# Side-chain swaps in a minibinder against a RiboL-PSP-HEPN protein

The target is a bacterial RiboL-PSP-HEPN domain-containing protein.

Target sequence: MREFRDYLRYARKYLSSAEDKIQKQEDAEWLLIPAIILAWSAMESFVNNRCNDLSSLPSDMFEMHEKAFLQEKRLRFEDSGANIGKFVLEGNEYQALENKIFFLLSKMGSHDATNLKGGALWQRFKSFKDVRDSLAHPRRDTEIVLTIQVVNDFIETAQELIQVISERIWKMRLDF

Starting binder: DLFQEILHYLYRKIKKKNIPVNKKILRGMFKAAPKFVESGKPVNVEIEYEKDGETKTLKFTIESEEDVR

This is the structural model for those sequences.
């Protein structure tokens, strides 16, 4: 339960250092990029740990396709060998962060993801994801302008999203 | 991971009492576990469930990490 807080704390430290560099009229992009990545990692850490919590529970609580989703495994039908005619979990099938959020809210939350997906917070999350994806997979025709304000907005988006998920699945407001 | 240890402890208590495992119980387990993890202090656990058409409550206390091992 501590790891996502550490990622947010580190992201804020990078942002603060970037503010100092900008005040000295120095290049700060090398500090803003890590802040974005760490803020994204906070969301992934929180959500992935919740998926792991669910997948650690005995097998009678979930359908096999749900276990495959939670474990990020492929569900395969065996046409040969000792498991002929059976479904098995084999190989990797990674899931997007937003799909894991939808699963958690649907399975564990008091409300499904419909009103979240249509709301302003989700719009900010999608903008955050687009920037993070562009930084991880640079394209020649993509221009990304990073500012203190943009990066601060992303850090706040990460914190707010974690809080919404916590309130929906636990009815608990987290301290950050 | 203490959170997962608490979830497994809660699951064992539920199974020992022959309480049906369903979405309501799973959500109750998820609500109870973070209270102890976040506070580190003794937590009274109350999980509602349905049995024989009645709403009942499983009540107990987690005093320390040793209780969940």
């Amino acid at each position: 339960m501590r790891e996502f807080r550490d990622y947010l704390r580190y992201a804020r430290k990078y942002l603060s250092s970037a503010e100092d560099k900008i005040q000295k009229q120095e290049d700060a992009e090398w500090l803003l990029i890590p802040a974005i990545i760490l803020a994204w990692s906070a969301m992934e850490s929180f959500v992935n740990n919740r998926c792991n919590d669910l997948s650690s529970l005995p097998s009678d609580m979930f359908e096999m396709h749900e276990k495959a989703f939670l474990q990020e495994k492929r569900l395969r039908f065996e046409d040969s060998g000792a498991n002929i005619g059976k479904f098995v979990l084999e190989g990797n099938e990674y899931q997007a962060l937003e799909n894991k959020i939808f699963f958690l809210l649907s399975k564990m939350g008091s409300h499904d993801a419909t009103n979240l997906k249509g709301g302003a917070l989700w719009q900010r999350f999608k903008s955050f994801k687009d920037v993070r994806d562009s930084l991880a997979h640079p394209r020649r025709d993509t221009e990304i302008v990073l500012t203190i304000q943009v990066v601060n907005d992303f850090i706040e988006t990460a914190q707010e999203l974690i809080q919404v998920i916590s309130e929906r699945i636990w009815k608990m407001r987290l301290d950050f | 991971d203490l959170f997962q240890e608490i979830l497994h402890y809660l699951y064992r208590k539920i199974k020992k009492k022959n309480i049906p495992v369903n979405k309501k119980i799973l959500r109750g387990m998820f609500k109870a576990a973070p209270k102890f993890v976040e506070s580190g202090k003794p937590v009274n656990v109350e999980i509602e469930y349905e049995k024989d058409g009645e709403t009942k409550t499983l009540k107990f206390t987690i005093e320390s990490e040793e209780d969940v091992r």

All structures and binding effects described here are computed predictions, not laboratory measurements.

1. The first mutant carries F3→I, Q4→Y and L7→Y in binder helix 1. All three original residues contact target D53, and F3 also touches target M1 and W170. With these swaps, predicted affinity falls relative to the parent, the best design so far, which is retained. No reliable pose emerges, and the swaps cannot be judged separately.

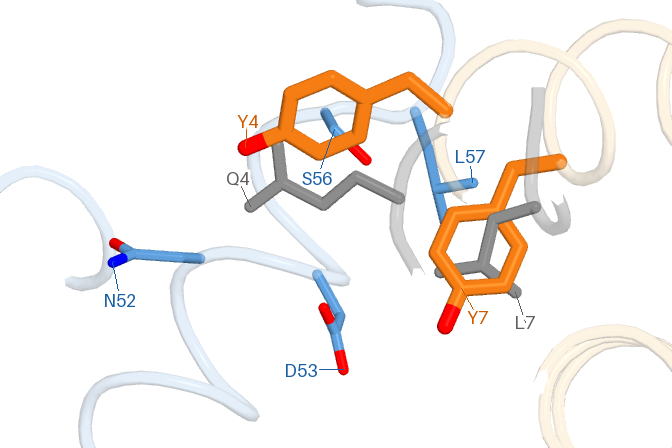
Q4→Y and L7→Y near target D53 and S56, with old side chains gray, new ones orange and target residues blue. The close-ups each come from a single predicted structure, whose polar contacts are dashed; only those that persist from model to model count as bonds in the text.

2. Q4→M is paired with F30→Q. Q4 touches target D53, while F30, in helix 2, lies against target D53, L54, M108 and W170. Owing to the pair, the modelled complex weakens, and the parent stays. The pose is uncertain, so neither swap can be singled out.

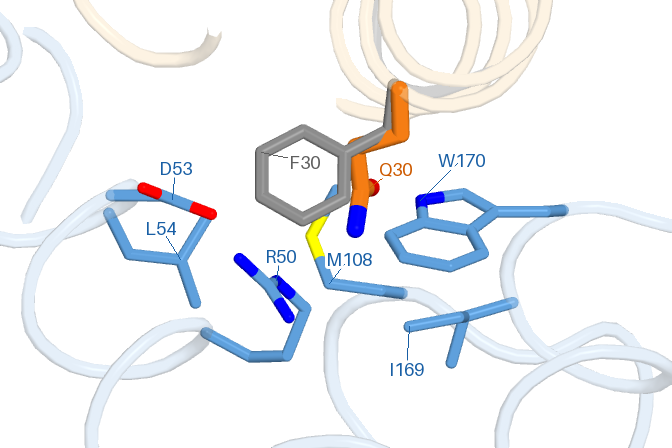
F30→Q laid onto the parent's pose, near target L54, M108 and W170.

3. L7→F enlarges a side chain resting on target D53. If it is introduced, binding is predicted to weaken, so L7 remains. There is no dependable pose, but a rigid ring may fit this spot less well than leucine.

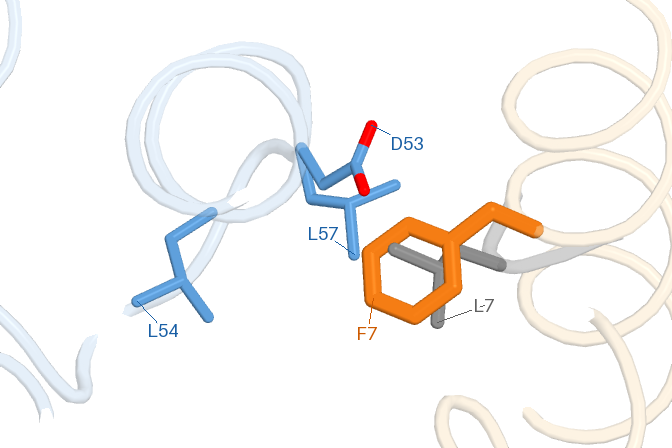
L7→F with target D53, L54 and L57.

4. This mutant combines Y11→M, L26→E and K31→E. Y11 touches target P58 and M61 and hydrogen-bonds to D60; L26 meets target M61, F62 and M108; K31 lies along target W170 and K171. Predicted affinity drops, and the swaps are discarded. No pose is well defined, though placing a charge in the hydrophobic pocket around L26 is one plausible cost.

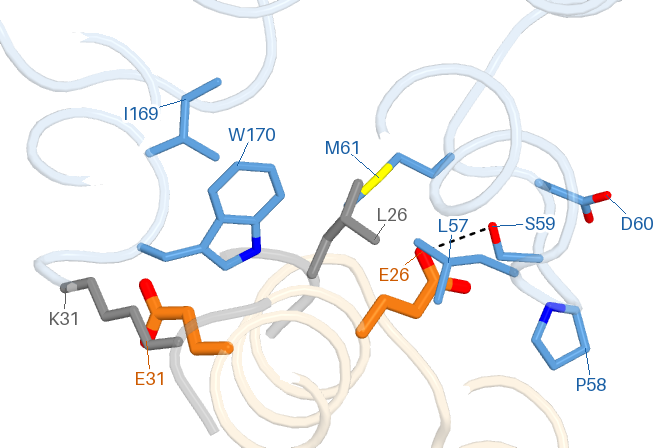
L26→E and K31→E with target residues including M61 and W170.

5. L7→Q puts a polar amide in place of the leucine against target D53. Owing to this swap, the computed complex weakens, and the parent is kept. The pose is unresolved. Together with the phenylalanine result, this suggests that both the shape and the nonpolar character of leucine matter.

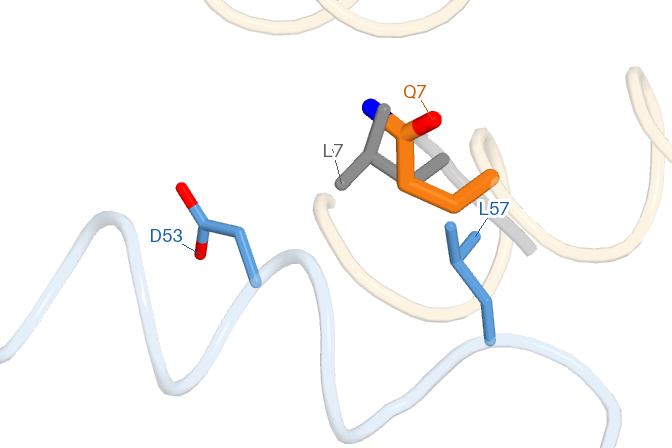
L7→Q with target D53 and L57.

6. K31→R keeps a positive charge beside target W170 and K171. If this swap is made, predicted binding stays about the same, and the parent is unchanged. Arginine adds a hydrogen bond to the backbone of target I169, but the like-charge approach to K171 persists and may limit any benefit.

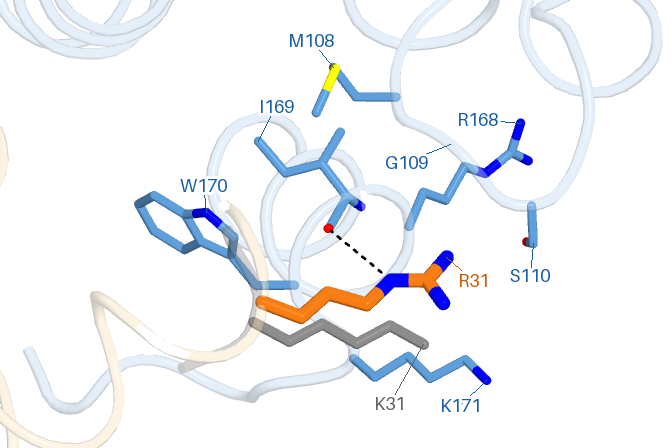
K31→R with target residues including I169, W170 and K171.

7. K23→R and E38→D alter opposite ends of helix 2. K23 hydrogen-bonds to the backbone of target S106 and touches K107; E38 forms a salt bridge with target R5 and contacts M1 and M172. Modelled affinity falls, and the pair is dropped. Both charges are conserved, and without a trustworthy pose the loss is unexplained.

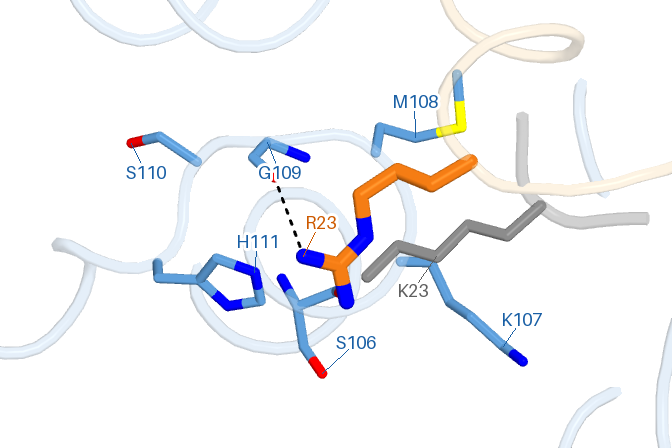
K23→R near target S106, K107 and M108.

8. R27→D accompanies V37→A. R27 lies against target M108 and hydrogen-bonds to its backbone, while V37 touches target M1. Owing to these swaps, the predicted complex weakens, leaving the parent in place. No clear pose is obtained; either shortened side chain could be losing useful contact.

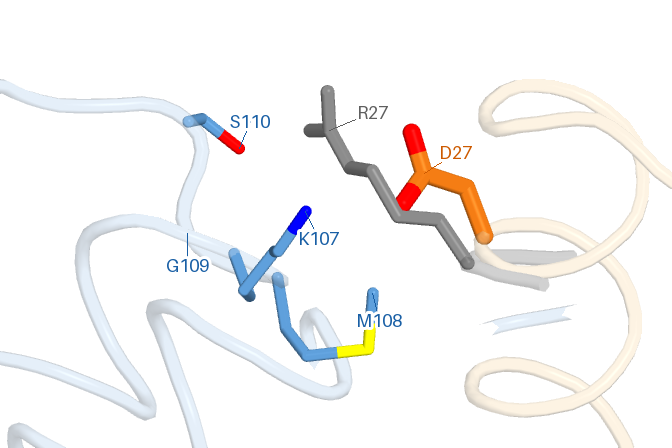
R27→D near target M108 and G109.

9. F30→Q, K31→R and P34→Y change three helix 2 residues that all touch target W170, with P34 also meeting target M172. If they are introduced together, binding is predicted to improve, and this mutant becomes the parent. Q30 hydrogen-bonds to target W170, and R31 to its backbone. Y34 spreads across target M1, W170, M172 and L174 and hydrogen-bonds to R5. The larger ring, and the removal of a proline from the helix, may offset the lost phenylalanine, but the contribution of Y34 is not isolated.

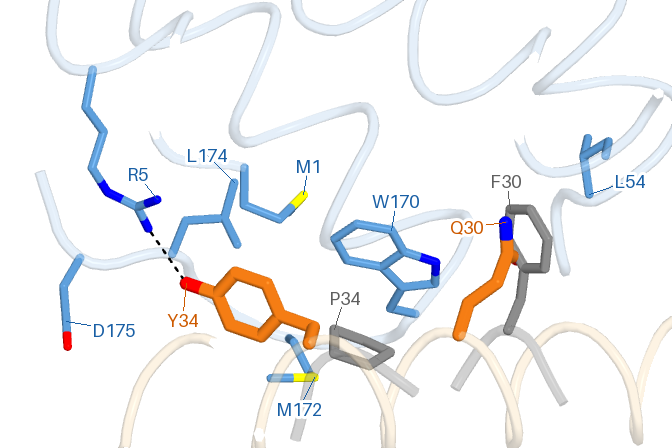
F30→Q and P34→Y with target residues including R5, W170 and M172.

10. R27→D is now made alone, where R27 rests on target M108 and I169. Predicted affinity falls sharply, and R27 is retained. The pose is unreliable, but a short, acidic side chain probably cannot cover these hydrophobic residues as the long arginine stem does.

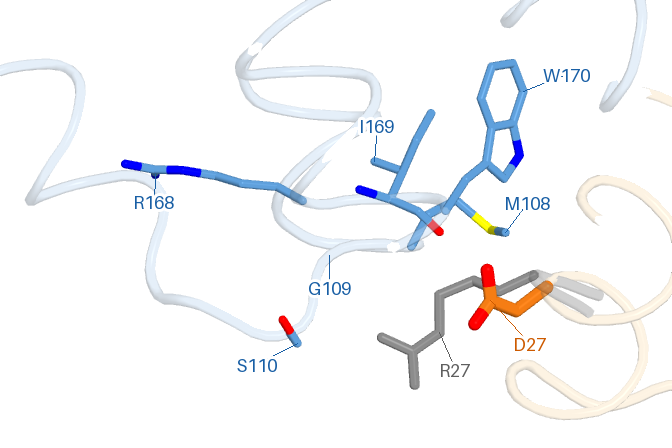
R27→D near target M108 and I169.

11. F3→T shrinks a helix 1 residue that touches target M1 and D53. Owing to this single swap, the modelled complex strengthens greatly, and the mutant becomes the parent. T3 only grazes target D53. Binder Y34 gives up its hydrogen bond to target R5, but now touches R50 and D53 and hydrogen-bonds to the latter. Removing the ring at position 3 plausibly makes room for the tyrosine, a benefit unavailable to the earlier F3→I mutant, which lacked Y34.

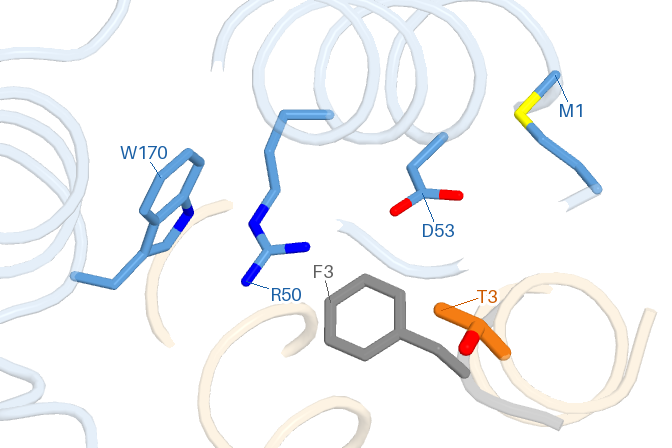
F3→T with target M1, R50, D53 and W170.

12. L7→M is combined with E38→P. L7 contacts target D53, and E38 pairs with target R5. If both are introduced, binding is expected to weaken severely, so the parent stays. M7 keeps target D53 and adds L57, whereas P38 makes no lasting contact. The lost salt bridge and a proline within helix 2 are likely costs, although methionine may share the responsibility.

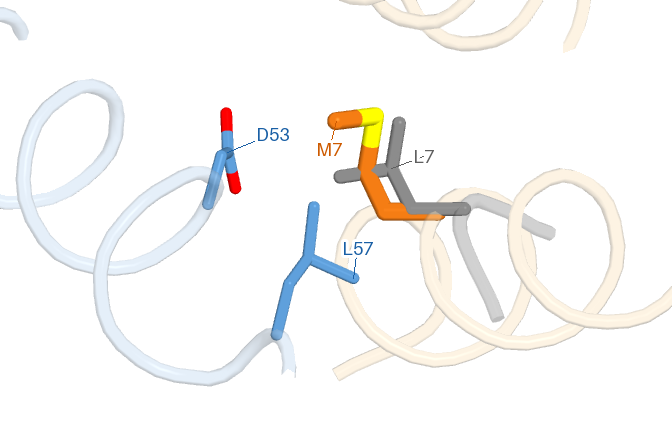
L7→M with target D53 and L57.

13. G28→Q and E38→D both lie in helix 2. G28 has no persistent target contact, and E38 forms the salt bridge to target R5. Predicted affinity rises with this pair, and both are carried forward. D38 keeps the bridge and Q28 remains off the interface, so the contacts do not explain the gain. Replacing glycine may steady the helix, but neither swap is tested alone.

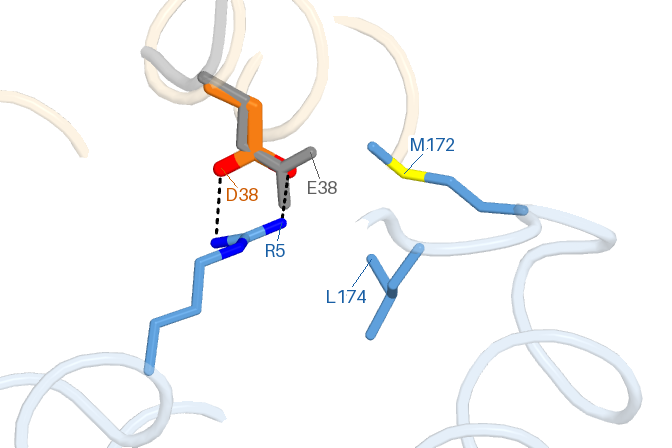
E38→D with target R5, M172 and L174.

14. V21→L lengthens a binder loop residue that just brushes target S59. With this swap, the computed complex holds about as well as before, and the parent is kept. L21 reaches target M61, while binder K23 loses that contact and Q30 loses target L54. The changes may roughly cancel.

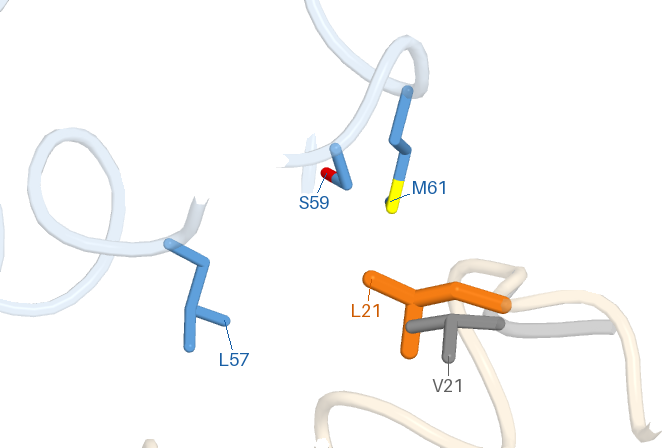
V21→L with target L57, S59 and M61.

15. This mutant carries N22→L, R27→L and Q30→M. Loop residue N22 skims target M61. R27 touches target M108 and I169 and hydrogen-bonds to the M108 backbone; Q30 touches target L54 and hydrogen-bonds to W170. If all three swaps are made, predicted binding weakens greatly, and the parent stands. L22 meets target M61, L27 keeps M108 and I169, and M30 touches D53 and W170. Both hydrogen bonds disappear, suggesting that hydrophobic contact does not replace them, though the individual effects are unknown.

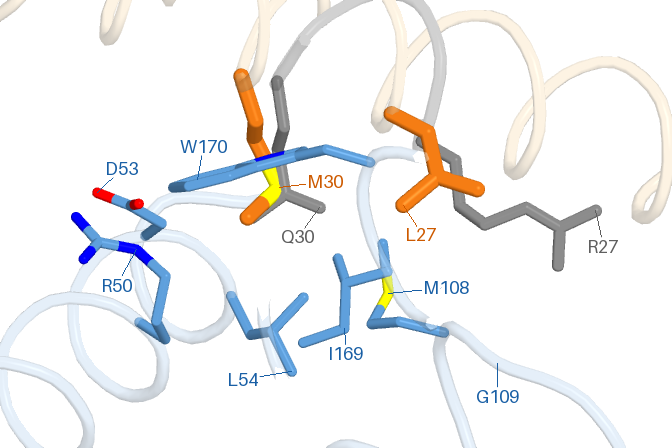
Q30→M and R27→L with target residues including M108, I169 and W170.

The best design is mutant 13, which carries F3→T, G28→Q, F30→Q, K31→R, P34→Y and E38→D. It has a confidently modelled interface and is predicted to bind far better than the starting binder.

Final binder: DLTQEILHYLYRKIKKKNIPVNKKILRQMQRAAYKFVDSGKPVNVEIEYEKDGETKTLKFTIESEEDVR

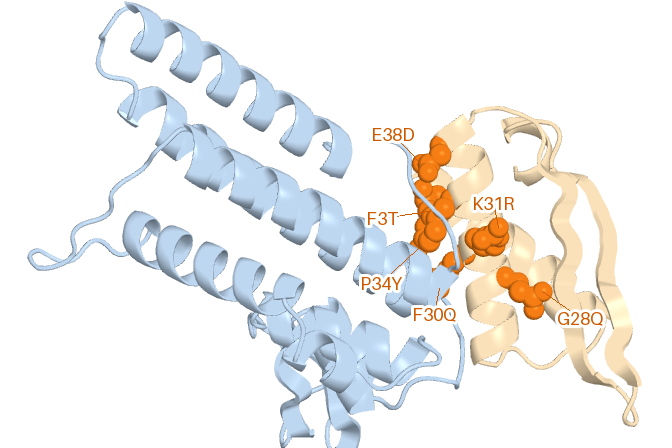
The final complex, with the target pale blue, the binder pale orange and side chains that differ from the start as orange spheres.

The predictions favor a binder whose second helix covers the target's hydrophobic surface while anchoring to nearby polar groups. Binder L26 sits against target L54, F62 and M108, and a long side chain at 27, here arginine, spans target M108 and I169 and bonds to the backbone. Glutamine at 30, arginine at 31 and tyrosine at 34 are favored as a set around target W170, with small threonine at 3 apparently letting the tyrosine reach target D53. An acid at 38 pairs with target R5. In helix 1, leucine is preferred at 7, while H8 and Y11 contact target S56 to S59.

The predictions argue against aspartate at 27, phenylalanine or glutamine at 7, and a bulky ring at 3 alongside Y34. On the less direct evidence of combined swaps, they also disfavor charge at 26, proline at 38, and purely hydrophobic replacements for the hydrogen-bonding residues at 27 and 30.